# Shaping a minibinder for a bacterial DNA repair protein

Our target is a DNA alkylation repair protein from Bacillota, or possibly one domain of it. The site is mostly helical, with aromatic side chains lying among charged and polar ones.

The target sequence is: MLSNEKYVDELVKVYTQPIELAYADWSKNYMRNQFEFLGIRTPLRRKRTKQFFNEFGVPAKENLESIVLALWERSEREYQKAALDLLVKVKEDLTPEDMPWLSSLIVKKSWWDTVDVLSPHIMGHLFTAYPELISQYADQWISDDNIWLQRSALLYQLYYKNKTDEERLFHYIVKRADSEEFFVQKAIGWVLREYAKTNPLAVREFVSLHELKTLSRREALKNL

We start from this 63-residue minibinder: MDFFDDDEAFIRMLAEYLKFNAKKNGKTDKEAKKITLEWFKKNGFTSEKIQKLIKRLLKEIYA

Predicted complex (target, then binder):
Amino acid sequence: MLSNEKYVDELVKVYTQPIELAYADWSKNYMRNQFEFLGIRTPLRRKRTKQFFNEFGVPAKENLESIVLALWERSEREYQKAALDLLVKVKEDLTPEDMPWLSSLIVKKSWWDTVDVLSPHIMGHLFTAYPELISQYADQWISDDNIWLQRSALLYQLYYKNKTDEERLFHYIVKRADSEEFFVQKAIGWVLREYAKTNPLAVREFVSLHELKTLSRREALKNL
Amino acid sequence: MDFFDDDEAFIRMLAEYLKFNAKKNGKTDKEAKKITLEWFKKNGFTSEKIQKLIKRLLKEIYA
């Protein structure tokens, strides 16, 4: 097995193969952007990631944190996307002991593209497997000042369908219903729209009984 | 597992965010569309394919 540093180096090599022109174009145009990009189109990035995992495997559990954090520290956004691909691939190996460093990713280099994987897919899995983590983390996140923690608390149940803890979900939404933040208002609307696919009457009743921001209410009722 | 890499979904969220901020700052729909198009151009979303997508999404978002 490669050292953690060498594993990351090999991933970087795979990601930068035949990219010289695209990389130059991206670097010229993204100095004012919140994030730098290599400029790999999504299908190609996914193909290279699959090839990389086929050749080098996934890291042993004890090396996972170091490799993910190394990818997270790189300036180019595609490396955070690679770290998320890795976490999704090995999510069954994650345990409660990983929560401190996993939750730290929510507040580092935060944007909706990383949070919307971390919450519904990574935290959603962990909270299903280890429900005791919900009160330790999600209950704190909904009251935190950081909007990405708030959004994570709102979205971890996004795909739970009939396993949704409706009381907790609606309680979280009420706690943030007055938020002026776009990404919070949008998350409220999104999770209600998705849950309406499972329990449309509960969602209709909820939005009739609680005052939501216009964006949240419009999104929640979009398909009802 | 392609939860976050749909270029259309990414661009739609950005365009909705830019609309939200422009409207919060008192801009008309026409002004918000212009601000959004200029933002995407300044930030490197300039290819013909991407520009066509942005224009289509703006029609949907402001419908």

Every structure here is a model, and every gain, loss or neutral result is a computed estimate, with nothing measured. Mutations are always in the binder, and each variant is built on and compared with the current lead, initially the starting design.

## The first helix and the loop before it

We begin with Asp5→Asn/Tyr17→Phe, which brings a large predicted loss. In the lead, binder Asp5 forms a salt bridge with target Arg46, and binder Tyr17 rests against the target's Trp111, Phe182 and Phe183. The mutations remove a charge and a hydroxyl, but the variant cannot be placed reliably, so we cannot tell which matters.

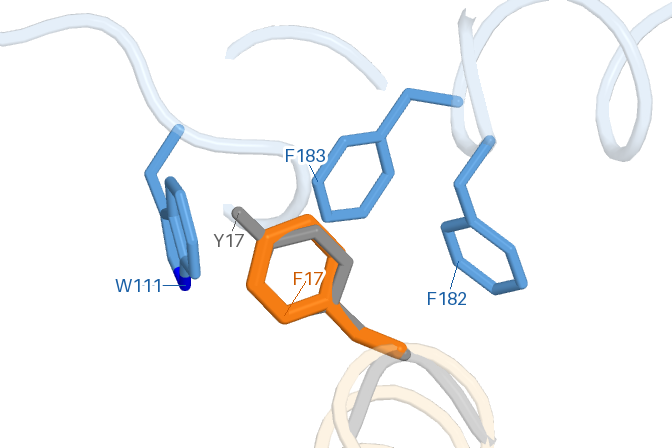
Tyr17→Phe near target Trp111, Phe182 and Phe183, overlaid on the lead's pose, with the old side chain gray, the new one orange and target residues blue. Only one of the repeated predictions is pictured each time, with dashes for its possible hydrogen bonds; the text counts only contacts that most of the models share.

With Glu16→Leu/Tyr17→Asn/Lys24→Arg, predicted affinity decreases sharply. Leucine cannot keep the salt bridge from binder Glu16 to target Lys186, and asparagine offers little surface to the aromatic residues. Both are plausible costs, though the binding arrangement is again uncertain.

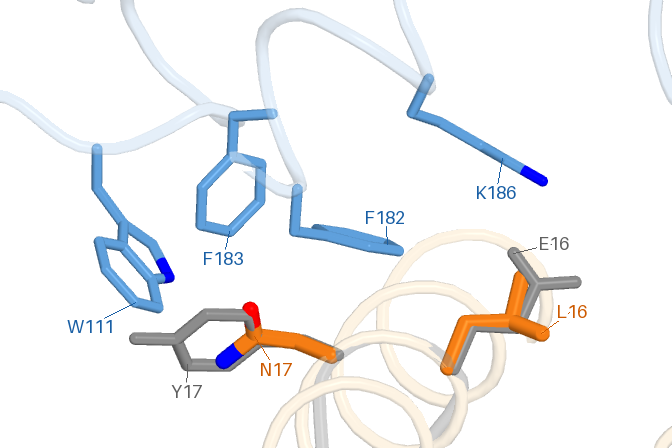
Tyr17→Asn and Glu16→Leu overlaid on the lead's pose, near target Trp111, Phe182, Phe183 and Lys186.

Phe4→Glu/Leu14→Ser gives a predicted gain and becomes the current lead. Binder position 4 gives up its contact with target Lys81, while Ser14 hydrogen-bonds to the backbone of target Tyr30, where leucine had no lasting contact. The whole binder shifts: its Asp6 and Asp7 gain hydrogen bonds to target Thr42 and Tyr23, and its Tyr17 leaves target Trp111. The benefit may come from this reseating as much as from either side chain.

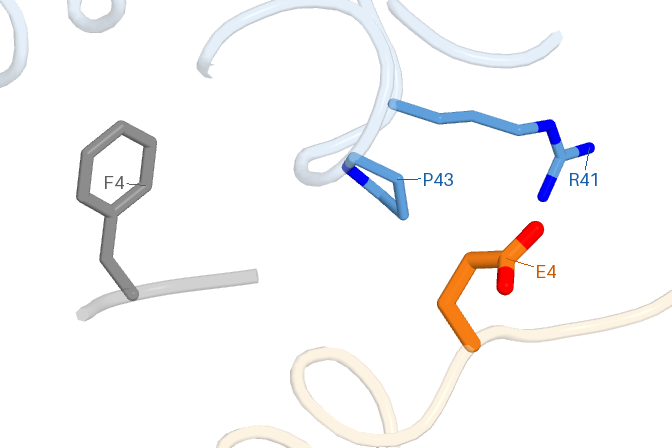
Phe4→Glu near target Arg41 and Pro43, with the old binder overlaid on the new pose.

Next is Glu4→Met/Ala9→Ile/Phe10→Tyr, and predicted affinity decreases. Binder Met4 finds no stable partner, but Ile9 leans on target Trp112 and Tyr10 hydrogen-bonds to target Lys81. Meanwhile, position 10 loses target Asp113, and the binder's packing against target Tyr23 and Trp26 loosens. The new contacts apparently fail to pay for the old.

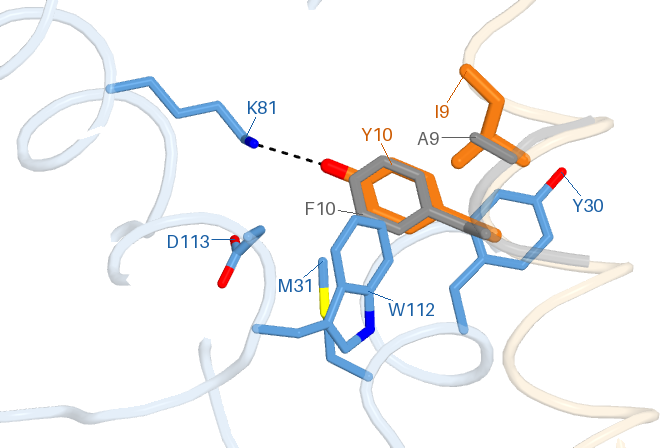
Phe10→Tyr and Ala9→Ile with target Tyr30, Met31, Lys81, Trp112 and Asp113.

Asp7→Asn/Lys24→Ile/Ile50→Tyr produces a large predicted loss. Binder Asp7 hydrogen-bonds to target Tyr23 and Tyr30, whereas asparagine only grazes Tyr23. A carboxylate is a strong acceptor for tyrosine hydroxyls, so its charge may matter. However, binder position 50 also loses its packing against target Trp26, and position 24 its faint contact with target Glu180.

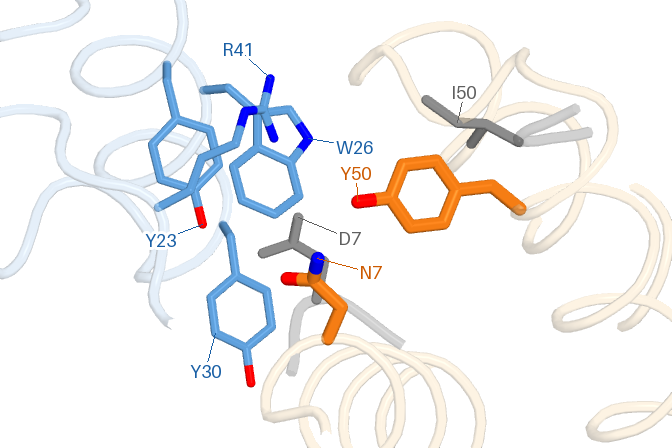
Asp7→Asn and Ile50→Tyr with target Tyr23, Trp26, Tyr30 and Arg41.

Predicted affinity decreases steeply for Asp7→Leu/Phe20→Val, which settles into no dependable binding arrangement. A leucine side chain cannot accept those hydrogen bonds, and valine probably covers less of target Phe182, Gln185 and Leu215 than binder Phe20 does.

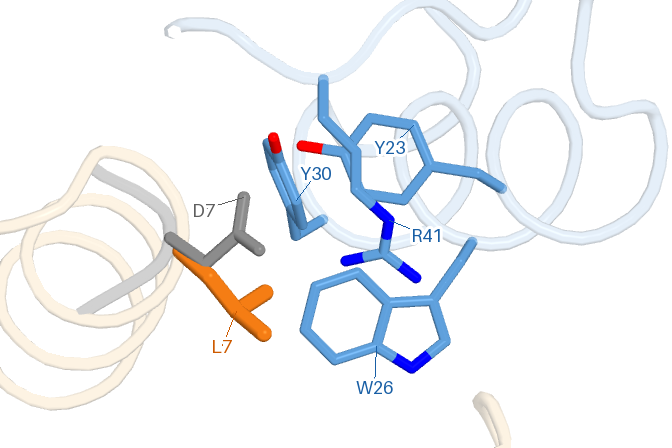
Asp7→Leu overlaid on the lead's pose, near target Tyr23, Trp26, Tyr30 and Arg41.

For Asp6→Gln/Asp7→Ile/Ala63→Glu, the predicted loss is large. Binder Gln6 keeps the hydrogen bond to target Thr42, but Ile7 holds only target Trp26 and lets go of both tyrosines. The binder's Ser14 and its C-terminus also lose hydrogen bonds, to target Tyr30 and Arg218 respectively. Fresh contacts at the N-terminus seem not to compensate.

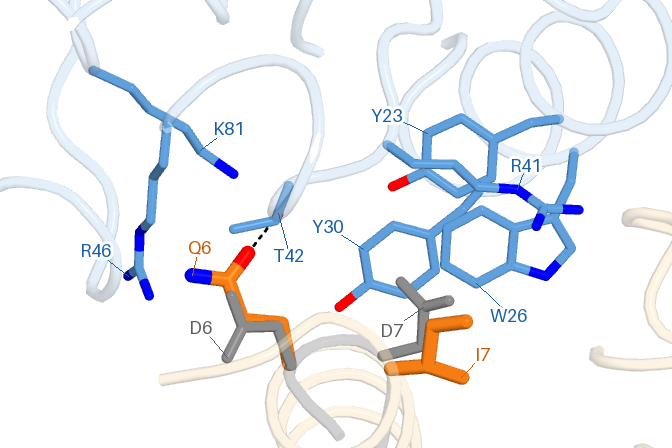
Asp7→Ile and Asp6→Gln amid target Tyr23, Trp26, Tyr30, Arg41, Thr42, Arg46 and Lys81.

## Around the target's Phe182 and Phe183

Ala9→Glu/Tyr17→Arg leads to a large predicted loss. In the current lead, binder Tyr17 lies against target Arg32, Phe182 and Phe183. An arginine here might be repelled by Arg32, and binder Glu9 adds a charge near target Trp112, but the model is too uncertain to confirm either problem.

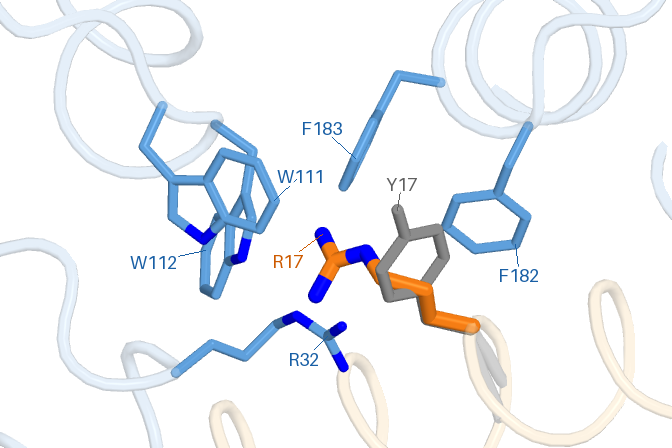
Tyr17→Arg overlaid on the lead's pose, near target Arg32, Trp111, Trp112, Phe182 and Phe183.

With Glu16→Ile/Tyr17→Arg/Ile61→Val, predicted affinity again decreases greatly, and no clear placement emerges. The possible charge conflict at binder position 17 now comes with removal of the acid that pairs with target Lys186. Binder Ile61 was only brushing target Arg218.

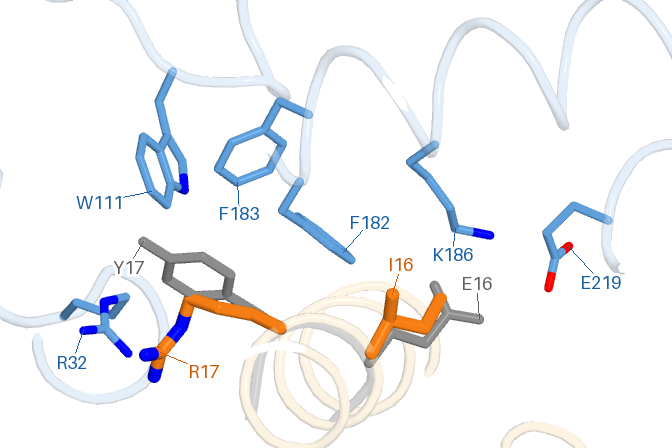
Tyr17→Arg and Glu16→Ile overlaid on the lead's pose, near target Arg32, Trp111, Phe182, Phe183, Lys186 and Glu219.

Ala9→Pro/Tyr17→Gln/Phe45→His increases predicted affinity, and we carry all three forward. Binder Gln17 keeps contact with both target phenylalanines and adds a hydrogen bond to Arg32. Glutamine may suit this spot because it reaches farther than asparagine, lacks arginine's charge and can hydrogen-bond where phenylalanine cannot. Binder His45 gains a hydrogen bond to target Trp26, while Pro9, like alanine, only skims target Trp112. We cannot divide the credit among them.

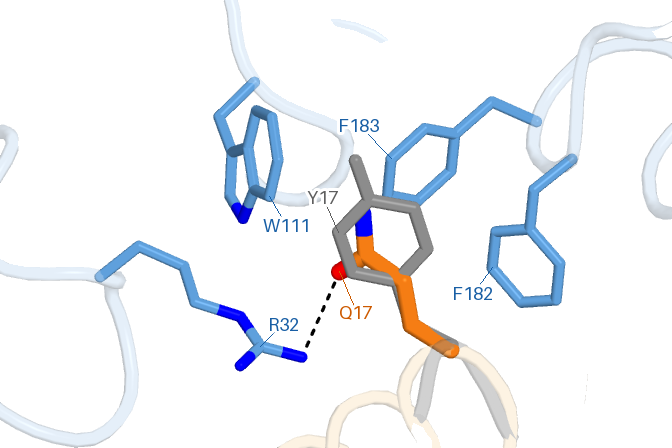
Tyr17→Gln with target Arg32, Trp111, Phe182 and Phe183.

Asp2→Tyr/Glu16→Gln/Ile61→Ala carries a large predicted loss. Binder Gln16 still lies against target Phe182, but the salt bridge to Lys186 becomes an ordinary hydrogen bond. Binder Tyr2 finds no lasting contact, and position 61 loses its backbone hydrogen bond to target Arg218. Together with the leucine and isoleucine variants, this suggests that charge matters at position 16, though it is never changed alone.

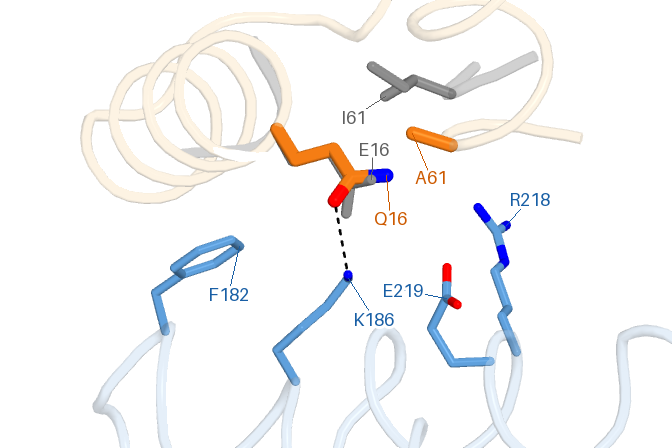
Glu16→Gln and Ile61→Ala with target Phe182, Lys186, Arg218 and Glu219.

## Along the target's Tyr23 to Arg32 stretch

Trp39→Tyr/Asn43→Gly/Ile50→Thr yields a predicted gain and takes over as the current lead. Where tryptophan made only glancing contact, binder Tyr39 sits against target Asn29 and Arg32, hydrogen-bonding with Asn29 through both backbone and side chain. Binder Gly43 gives up a hydrogen bond to Asn29, and Thr50 eases away from target Trp26. The smaller residues may let their neighbors settle closer: binder His45 now engages Asn29 and the Trp26 backbone, and Gln17 reaches target Trp111.

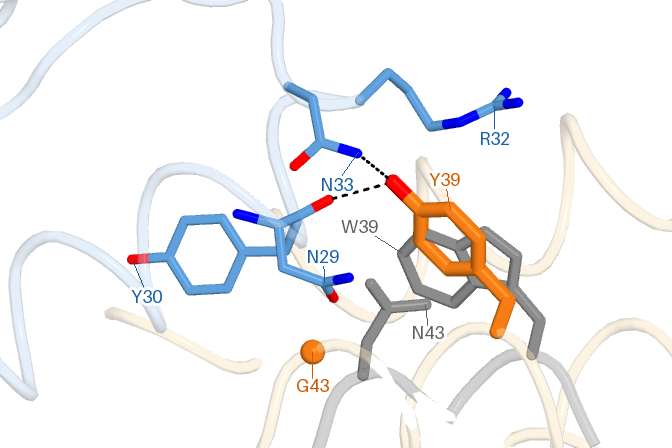
Trp39→Tyr and Asn43→Gly with target Asn29, Tyr30, Arg32 and Asn33.

Leu18→Asp/Lys19→Gln/Ala63→Gln leaves predicted affinity essentially unchanged, so we keep the lead. Binder Asp18 forms a salt bridge with target Arg32, but Gln17 loses its hydrogen bond there, and Ser14 switches to Arg32 from the target Tyr30 backbone. Removing binder Lys19 relieves one like-charge encounter with target Arg218, yet binder Lys23 creates another, and position 63 loses its hydrogen bond. These trades appear to cancel.

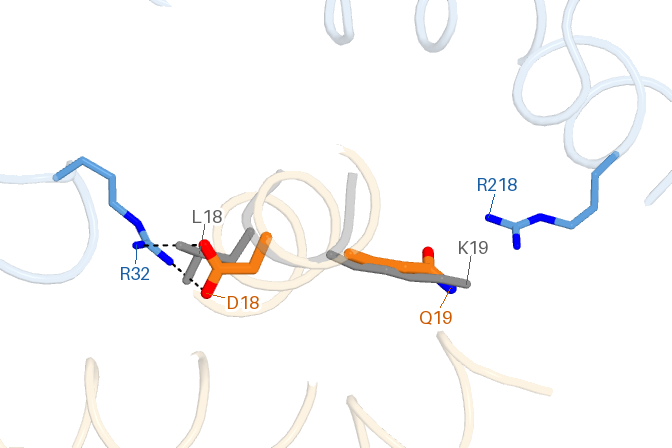
Leu18→Asp and Lys19→Gln with target Arg32 and Arg218.

A large predicted loss follows Asp6→His/Asp7→Met/His45→Phe. Binder position 6 loses the salt bridge it now makes with target Arg46, and Met7 retains only target Trp26. Binder Phe45 lies against target Trp26 and Tyr30 but cannot make histidine's hydrogen bonds. Binder Met1 also leaves the target. Nonpolar contact seems a poor substitute for this polar network.

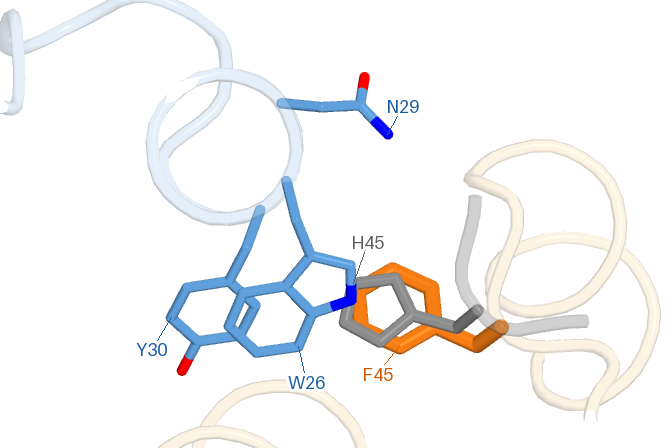
His45→Phe with target Trp26, Asn29 and Tyr30.

With Met1→Val/Tyr39→Leu/Ile61→Tyr, predicted affinity decreases. Binder Val1 keeps methionine's contacts with target Ala22, Tyr23 and Trp26, so the cost probably lies elsewhere. Binder Leu39 loses hold of target Asn29 and Arg32, position 61 drops its backbone hydrogen bond to target Arg218, and Ile11 and Ser14 slip from target Tyr30.

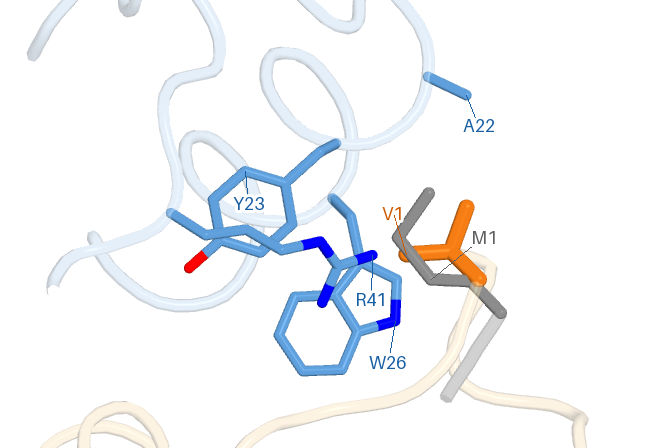
Met1→Val with target Ala22, Tyr23, Trp26 and Arg41.

## The interface as a whole

The best design overall carries Phe4→Glu/Ala9→Pro/Leu14→Ser/Tyr17→Gln/Trp39→Tyr/Asn43→Gly/Phe45→His/Ile50→Thr. It shows a large predicted gain over the start, and its interface is modelled with confidence.

Its sequence is: MDFEDDDEPFIRMSAEQLKFNAKKNGKTDKEAKKITLEYFKKGGHTSEKTQKLIKRLLKEIYA

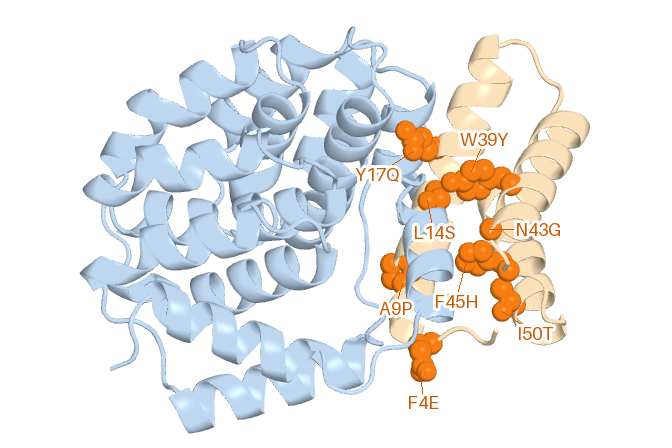
The whole final complex, with the target pale blue, the binder pale orange and side chains that differ from the start as orange spheres.

So what does this target want? Because mutations come in groups, advice about single positions remains inference. The predictions favor a first helix that lays the binder's Phe10, Met13 and Phe20 across a surface including target Tyr30, Met31, Trp112, Phe182, Phe183 and Leu215. They favor acids alongside: binder Asp7 for target Tyr23 and Tyr30, and Glu16 for target Lys186. In the final model, binder Glu4 and Asp6 also pair with target Arg41 and Arg46.

Along target Trp26 to Arg32, the predictions favor neutral side chains that can hydrogen-bond, namely the binder's Ser14, Gln17, Tyr39 and His45, with small residues nearby at 43 and 50.

They argue against removing the acid at binder position 7 or 16, placing arginine at 17, or making 39 or 45 purely hydrophobic. And they give little reason to add a salt bridge at the expense of hydrogen bonds already in place.